# Reading a minibinder's interface with a CD1375-like domain

The surface that this minibinder covered on its target, a CD1375-like domain-containing protein, was largely hydrophobic. A leucine-rich N-terminal helix ran beside a cluster of phenylalanine and methionine side chains. Positive charges lay along the margins, together with a short loop whose backbone was available for hydrogen bonding.

Target sequence: MKILLLLVRIFLQEEGIDMMIKLFAIDLYYGRMAWSSFVKKGFSEFINNKTKEQLAIMCDEELLAEILAS

Starting binder, 83 residues long: STKLEKFIEENEDKADEFVRKAIKARIEGPTDEEVEELFDLADELVEDYKKKYGDEDERDYDILAFVLALIIGVALPNYFARQ

The predicted pose of the binder on its target:
């Protein structure tokens, strides 16, 4: 059974990182996950920073500050 | 193939155990112990990856961590909804 290998190959595709970032940002935007919980997952600073950038596109300044303080 | 692809191929038994337990949990609904076992297996895979490659390839590390989390999220849709 090679399901894990198949999924990994999907996200290794050119747009996989962008899709991952958008999924994180959606969960954070709707309050399904706190920012502190996201950071505890231990992703690289590149992923954390890209997720902040995506949130900044989705949020006004007040909401963004609220999410990042959570 | 990448370091991550080689890692999964070299650790096929643990990878298959994780997926099998995730499928079982999705179909049958897991006990709290089975939920813990899924998280523990994911943590083991991540830790084993770090031991082998260290911080050499953050992209592959991030993809591994994400895919494991994605599988857990699909396996346990009601676990997080029962808050």
């Amino acid at each position: 059974m090679k399901i894990l290998l198949l999924l990994v190959r999907i996200f290794l595709q050119e747009e996989g990182i962008d899709m991952m970032i958008k999924l994180f940002a959606i969960d954070l935007y709707y309050g399904r996950m706190a920012w502190s919980s996201f950071v505890k997952k231990g992703f690289s600073e590149f992923i954390n920073n890209k997720t902040k950038e995506q949130l900044a596109i989705m949020c006004d300044e007040e909401l963004l500050a609220e999410i990042l303080a959570s | 193939s990448t370091k991550l692809e080689k890692f999964i191929e070299e650790n096929e038994d643990k990878a298959d155990e994780f997926v099998r337990k995730a499928i079982k949990a999705r179909i049958e609904g897991p006990t709290d112990e089975e939920v813990e076992e899924l998280f523990d297996l994911a943590d083991e895979l991540v830790e084993d990856y770090k031991k082998k490659y260290g911080d050499e390839d953050e992209r592959d590390y991030d993809i591994l961590a994400f895919v494991l989390a994605l599988i857990i999220g699909v396996a346990l849709p009601n676990y997080f909804a029962r808050q």

All structures and binding outcomes described here came from computation, not from measurement.

In the starting model, binder helix 1 lay along the target's N-terminal helix, with Glu5 and Glu9 forming salt bridges to target Arg9. Binder helix 3 crossed the hydrophobic cluster and reached the target loop running from Gly42 to Ser44. Each mutant was made from the best design so far, called the template, and compared with it.

## The hydrophobic cluster and its surroundings

L4Y/E9Y/F66Y scored far below the template. Binder Leu4 had rested against target Val8, Glu9 had paired with target Arg9, and Phe66 had sat among target Phe11, Met20, Leu23, Phe24 and Phe43. The mutant could not be placed reliably, so its contacts were unknown. Losing a charge pair and burying a hydroxyl among hydrophobic groups were both plausible costs, but their effects could not be separated.

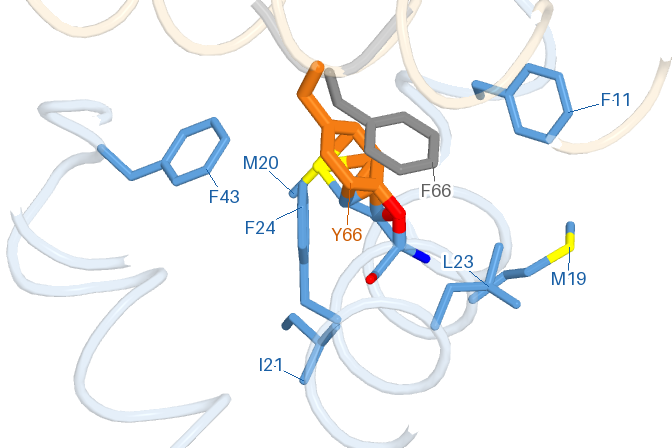
F66Y, with the old side chain in gray, the new one in orange, and target residues including Phe11, Met20, Phe24 and Phe43 in blue. These views use one predicted model apiece and draw its polar contacts as dashes; the text counts only contacts that most of the models share.

N78P, in binder helix 4, was predicted to be harmless but offered no gain, and was not kept. Neither asparagine nor proline made lasting contact with the target. Elsewhere, a salt bridge appeared between binder Glu12 and target Lys2, with no net benefit.

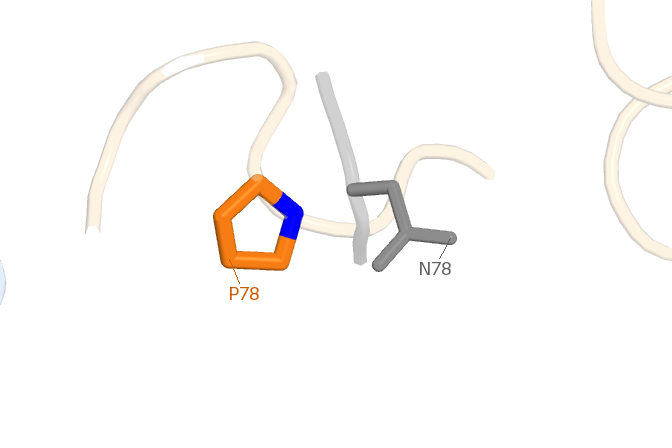
N78P, with the old binder laid onto the new pose and no target residue near enough to draw.

The calculation disfavored R59Y. Arg59, in binder helix 3, had hydrogen-bonded to the backbone of target Leu12 while leaning on target Ile17. Arginine suits such a spot because its flexible hydrocarbon stem ends in hydrogen-bond donors. A rigid tyrosine perhaps could not do both jobs, although the mutant's placement was too uncertain to tell.

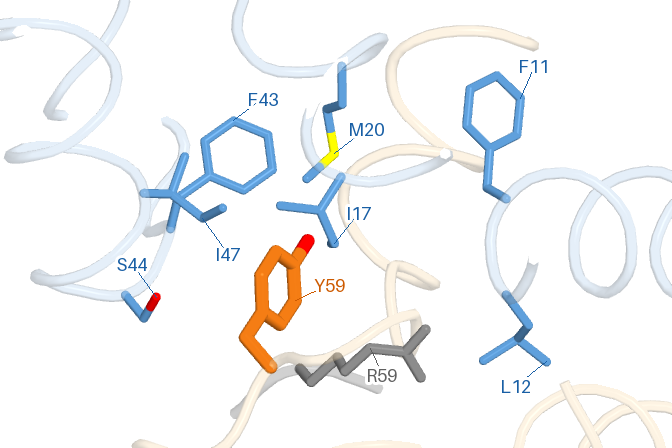
R59Y laid onto the earlier design's pose, near target Phe11, Leu12 and Ile17.

A15E/E58D/F66S was predicted to impair binding severely. In the template, binder Ala15 touched target Leu4, Glu58 lay against target Ser44, and Phe66 occupied the cluster. No dependable arrangement emerged for the mutant. Serine would probably leave a cavity where the ring had been, and glutamate would put a charge beside a leucine, but no single mutation could be blamed.

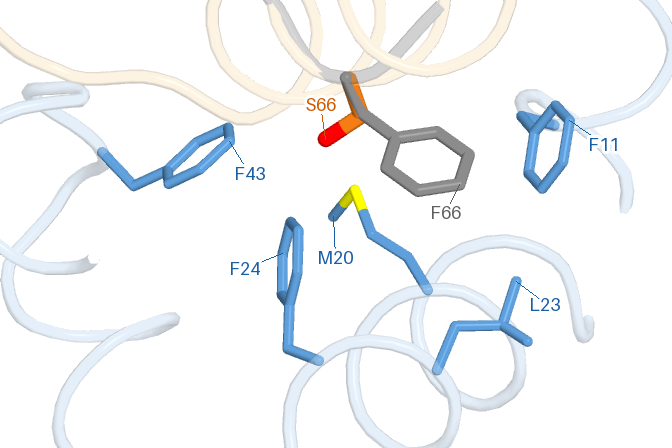
F66S laid onto the earlier design's pose, among target Phe11, Met20, Leu23, Phe24 and Phe43.

V19M/I23Y/F66L was strongly disfavored as well, leaving the starting design as the template. In binder helix 1, Val19 had contacted target Ile3, while Ile23 had only grazed target Met1 and Ile3. The mutant enlarged both side chains and removed the aromatic ring at position 66. With its position on the target unresolved, crowding at one site and poor filling at the other were both possible.

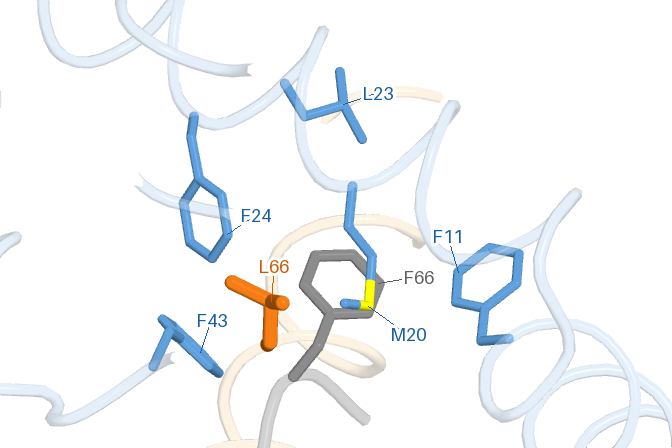
F66L beside target Phe11, Met20, Leu23, Phe24 and Phe43.

## The Phe43 loop and the N-terminal helix

A65K was predicted to improve binding and became part of the template. Ala65, in binder helix 3, had touched only target Phe43. Lysine preserved that contact and reached onward to hydrogen-bond with the backbone of target Lys41 and Gly42, while binder Tyr61 gave up its own bond to Gly42. Carbonyls exposed where a helix turns into a loop are natural partners for an ammonium group, which may explain why the exchange paid off.

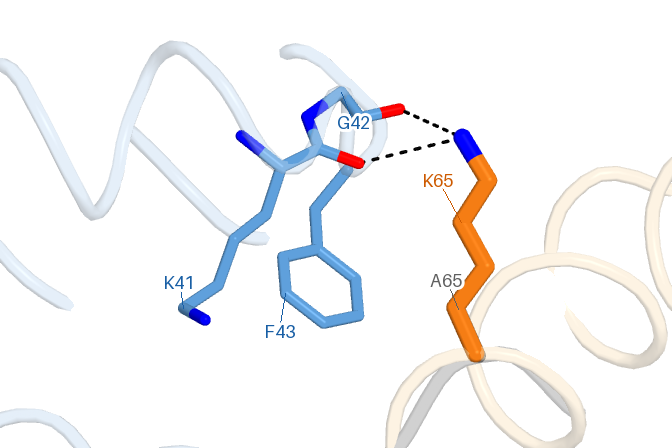
A65K next to target Lys41, Gly42 and Phe43.

I8V scored about level with the new template and was not adopted. Isoleucine and valine at this helix 1 position both met target Leu4 and Leu5. The smaller branched side chain apparently reached far enough.

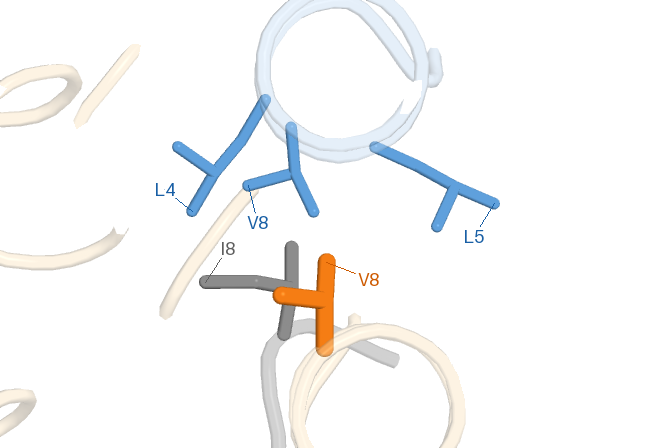
I8V facing target Leu4, Leu5 and Val8.

T2S/A69F scored above the template, and both mutations were carried forward. Binder Ala69 had made no stable contact, whereas phenylalanine extended from helix 3 to target Lys41 and Phe43. A ring can lie against both a lysine's stem and another ring, making this an appealing explanation. However, binder Ser2 also settled against target Leu12, which Thr2 had only brushed, so the credit belonged to the pair.

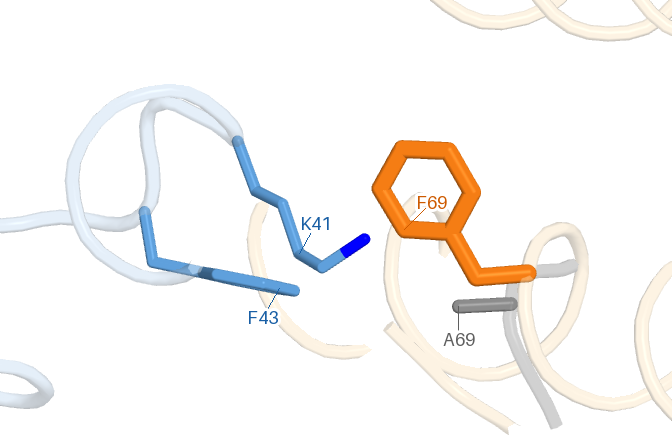
A69F alongside target Lys41 and Phe43.

I8V/F66L was predicted to be very harmful. Binder Val8 kept target Leu4 and Leu5 but lost the contact with target Val8 that isoleucine made in this template. Binder Leu66 still touched target Met20, Phe24 and Phe43, but no longer Phe11. New helix 1 contacts with target Met1 and Leu5 did not compensate. Because I8V alone had been neutral on the previous template, the missing ring was the likelier cause.

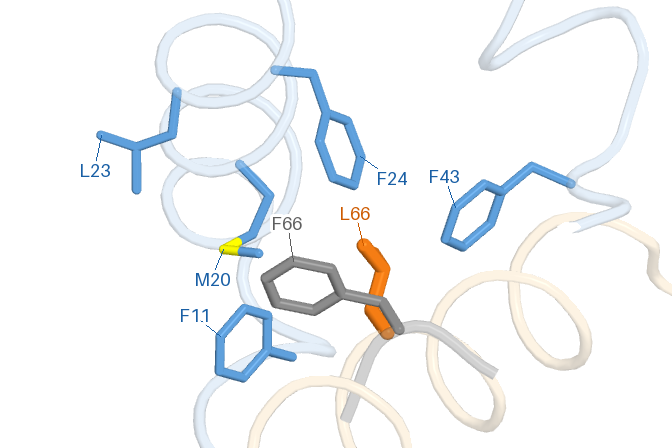
F66L surrounded by target Phe11, Met20, Leu23, Phe24 and Phe43.

## The flanking helices and the central face

The calculation favored F80Y, which joined the template. Phe80, in binder helix 4, had lacked a consistent partner on the target. Tyrosine lay against target Asp27 and hydrogen-bonded to it. Since the two side chains differ only by a hydroxyl, a new polar contact at the rim probably helped. Binder Val19 and Arg20 also picked up target Met1, while Ile8 lost touch with target Val8.

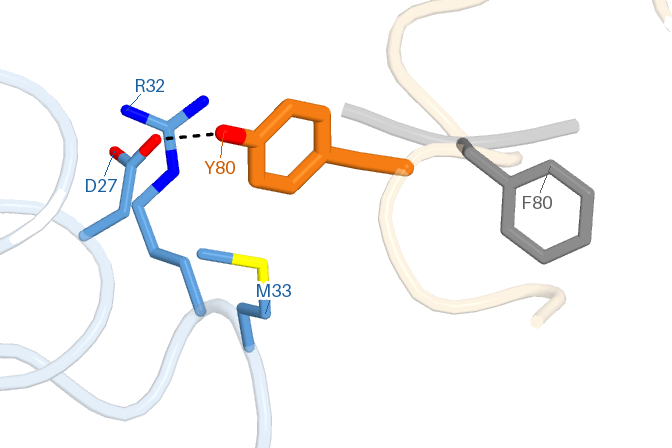
F80Y near target Asp27, Arg32 and Met33.

L38I left predicted binding essentially unchanged and was set aside. This position in binder helix 2 did not engage the target with either leucine or its similarly hydrophobic isomer.

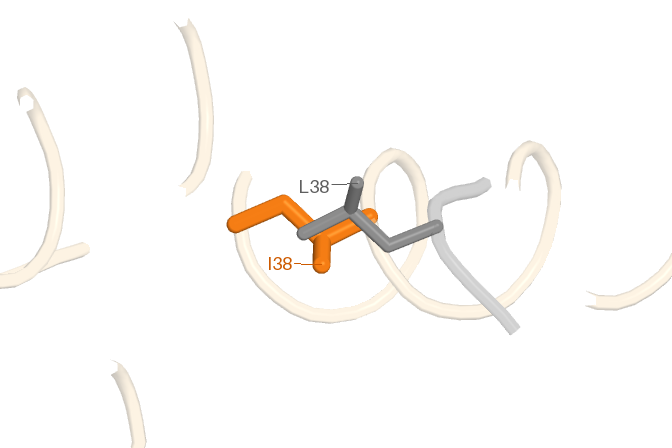
L38I, with no target residue within drawing distance.

F66V scored far below the template. Valine retained contacts with target Phe11, Met20 and Phe43 but lost Leu23 and Phe24, and an added contact between binder Val67 and target Phe11 did not rescue it. This mutant isolated position 66. A broad, flat, nonpolar ring seemed necessary to span the cluster. That reading also fitted the earlier combinations, since leucine and serine are smaller and tyrosine adds a polar tip.

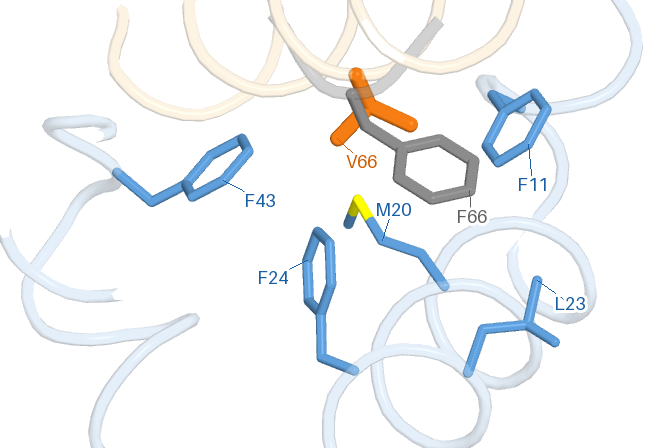
F66V amid target Phe11, Met20, Leu23, Phe24 and Phe43.

I8V, made on the updated template, was again predicted to be harmless without being helpful, so isoleucine stayed. Both side chains contacted target Leu4 and Leu5. Binder Arg20 lost its contact with target Met1 at no apparent cost.

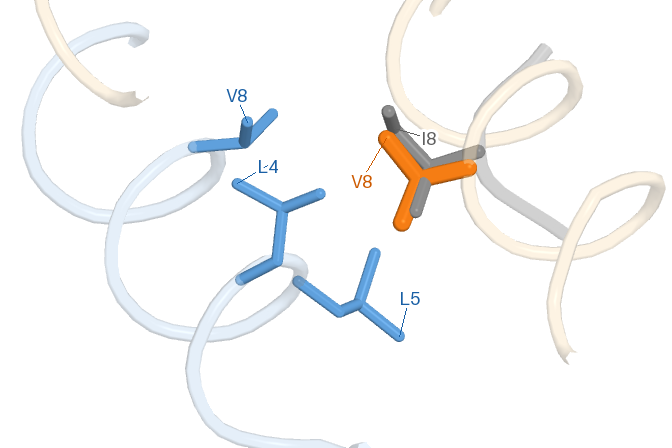
I8V beside target Leu4, Leu5 and Val8.

V46L/E47S/D57Q was predicted to be helpful and became the template. Binder positions 46 and 47 lay in helix 2 and position 57 in a loop, and none held a contact with the target before or after. Binder Val19 and Arg20 lost their contacts with target Met1. The mutations removed two negative charges and enlarged a hydrophobic side chain, but the contacts did not explain the gain.

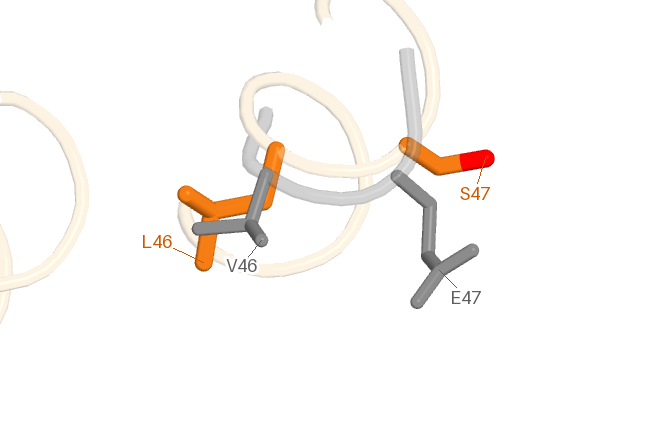
V46L/E47S, with no target residue close enough to appear.

## Helix 3 and the polar edges

D62L/I63L was strongly disfavored by the calculation. Binder Asp62 had hydrogen-bonded to both the backbone and the side chain of target Ser44, while also touching Phe43 and Ile47. Leucine, whose side chain cannot form such bonds, kept only Phe43. Binder Leu63 retained isoleucine's contacts with target Phe11, Leu12 and Ile17, which pointed to D62L as the likelier cause without isolating it. Other losses included the contact between binder Glu58 and target Ser44, and the bond from binder Arg59 to the backbone of target Leu12.

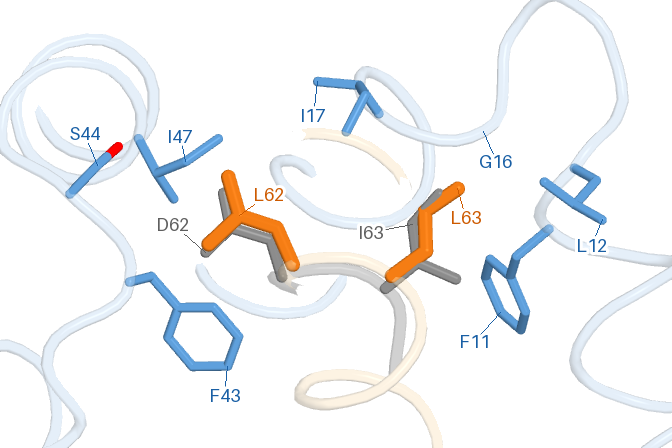
D62L/I63L with target residues including Phe11, Leu12, Ile17, Phe43, Ser44 and Ile47.

V74I scored about the same as the template and was not retained. Neither side chain at this helix 3 position engaged the target consistently. The salt bridge between binder Glu12 and target Lys2 disappeared, a further hint that it contributed little.

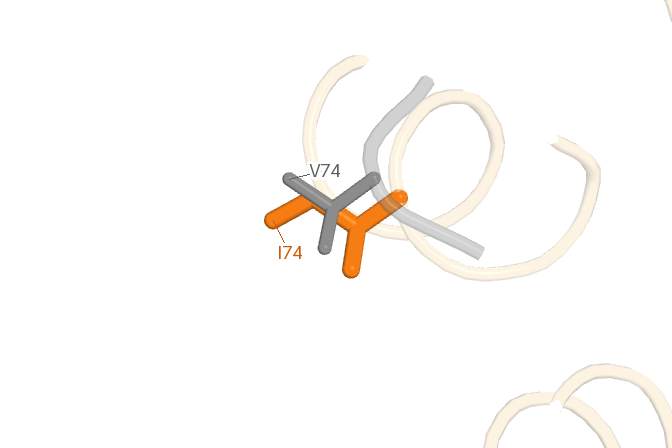
V74I, with no target residue near enough to show.

E5R/E9D/Q83M was predicted to impair binding greatly. Binder Arg5 still lay against target Leu5, Arg9 and Leu12, but now placed a positive charge beside Arg9 where glutamate had formed a salt bridge. The shorter binder Asp9 lost the other bridge to that arginine and only skimmed target Leu5. At the binder's C-terminus, previously unengaged, Met83 made a backbone hydrogen bond to target Lys41. Trading attraction for repulsion probably dominated, although these mutations were never tested separately.

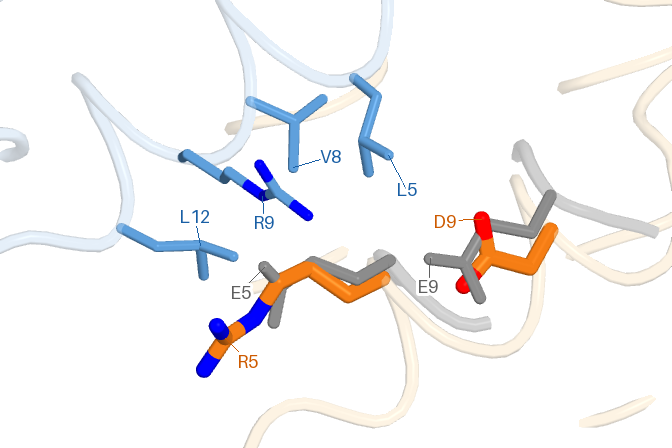
E5R/E9D opposite target Leu5, Val8, Arg9 and Leu12.

## The whole interface

The best design overall carried T2S/V46L/E47S/D57Q/A65K/A69F/F80Y. It scored far above the starting binder, and its interface was modelled with confidence.

Final sequence: SSKLEKFIEENEDKADEFVRKAIKARIEGPTDEEVEELFDLADELLSDYKKKYGDEQERDYDILKFVLFLIIGVALPNYYARQ

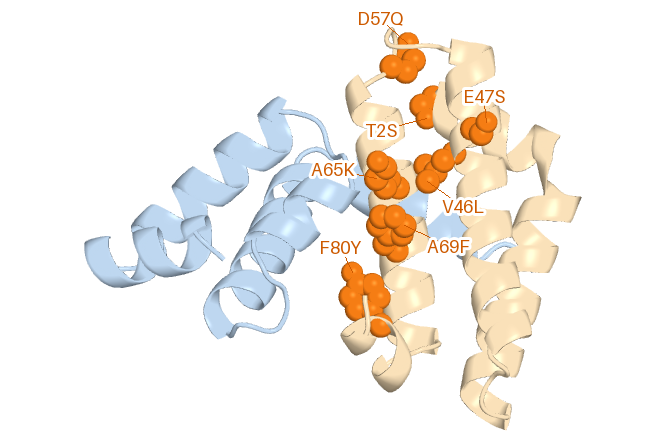
The final complex, with the target in pale blue, the binder in pale orange, and side chains that differ from the start as orange spheres.

The predictions favored a binder built around phenylalanine at position 66, seated among target Phe11, Met20, Phe24 and Phe43. Binder Ile63, Val67, Leu68, Leu70 and Ile71 extended that hydrophobic face along the target's N-terminal helix, though none was tested alone. Position 8 accepted either isoleucine or valine.

Around this core, the favored designs kept glutamates at binder positions 5 and 9 opposite target Arg9, arginine at 59 for the backbone of target Leu12, and aspartate at 62 for target Ser44. Predicted binding improved with lysine at 65 reaching the target backbone, and with phenylalanine at 69 when introduced alongside Ser2. Tyrosine at 80 was also favored, although its hydrogen-bond partner in the final model was target Lys41 rather than Asp27.

The changes to avoid, according to the predictions, were shrinking Phe66 and replacing Arg59 with tyrosine. On the less direct evidence of combined mutations, the calculation also disfavored a polar group at 66, a hydrophobic residue at 62, and a positive charge facing target Arg9.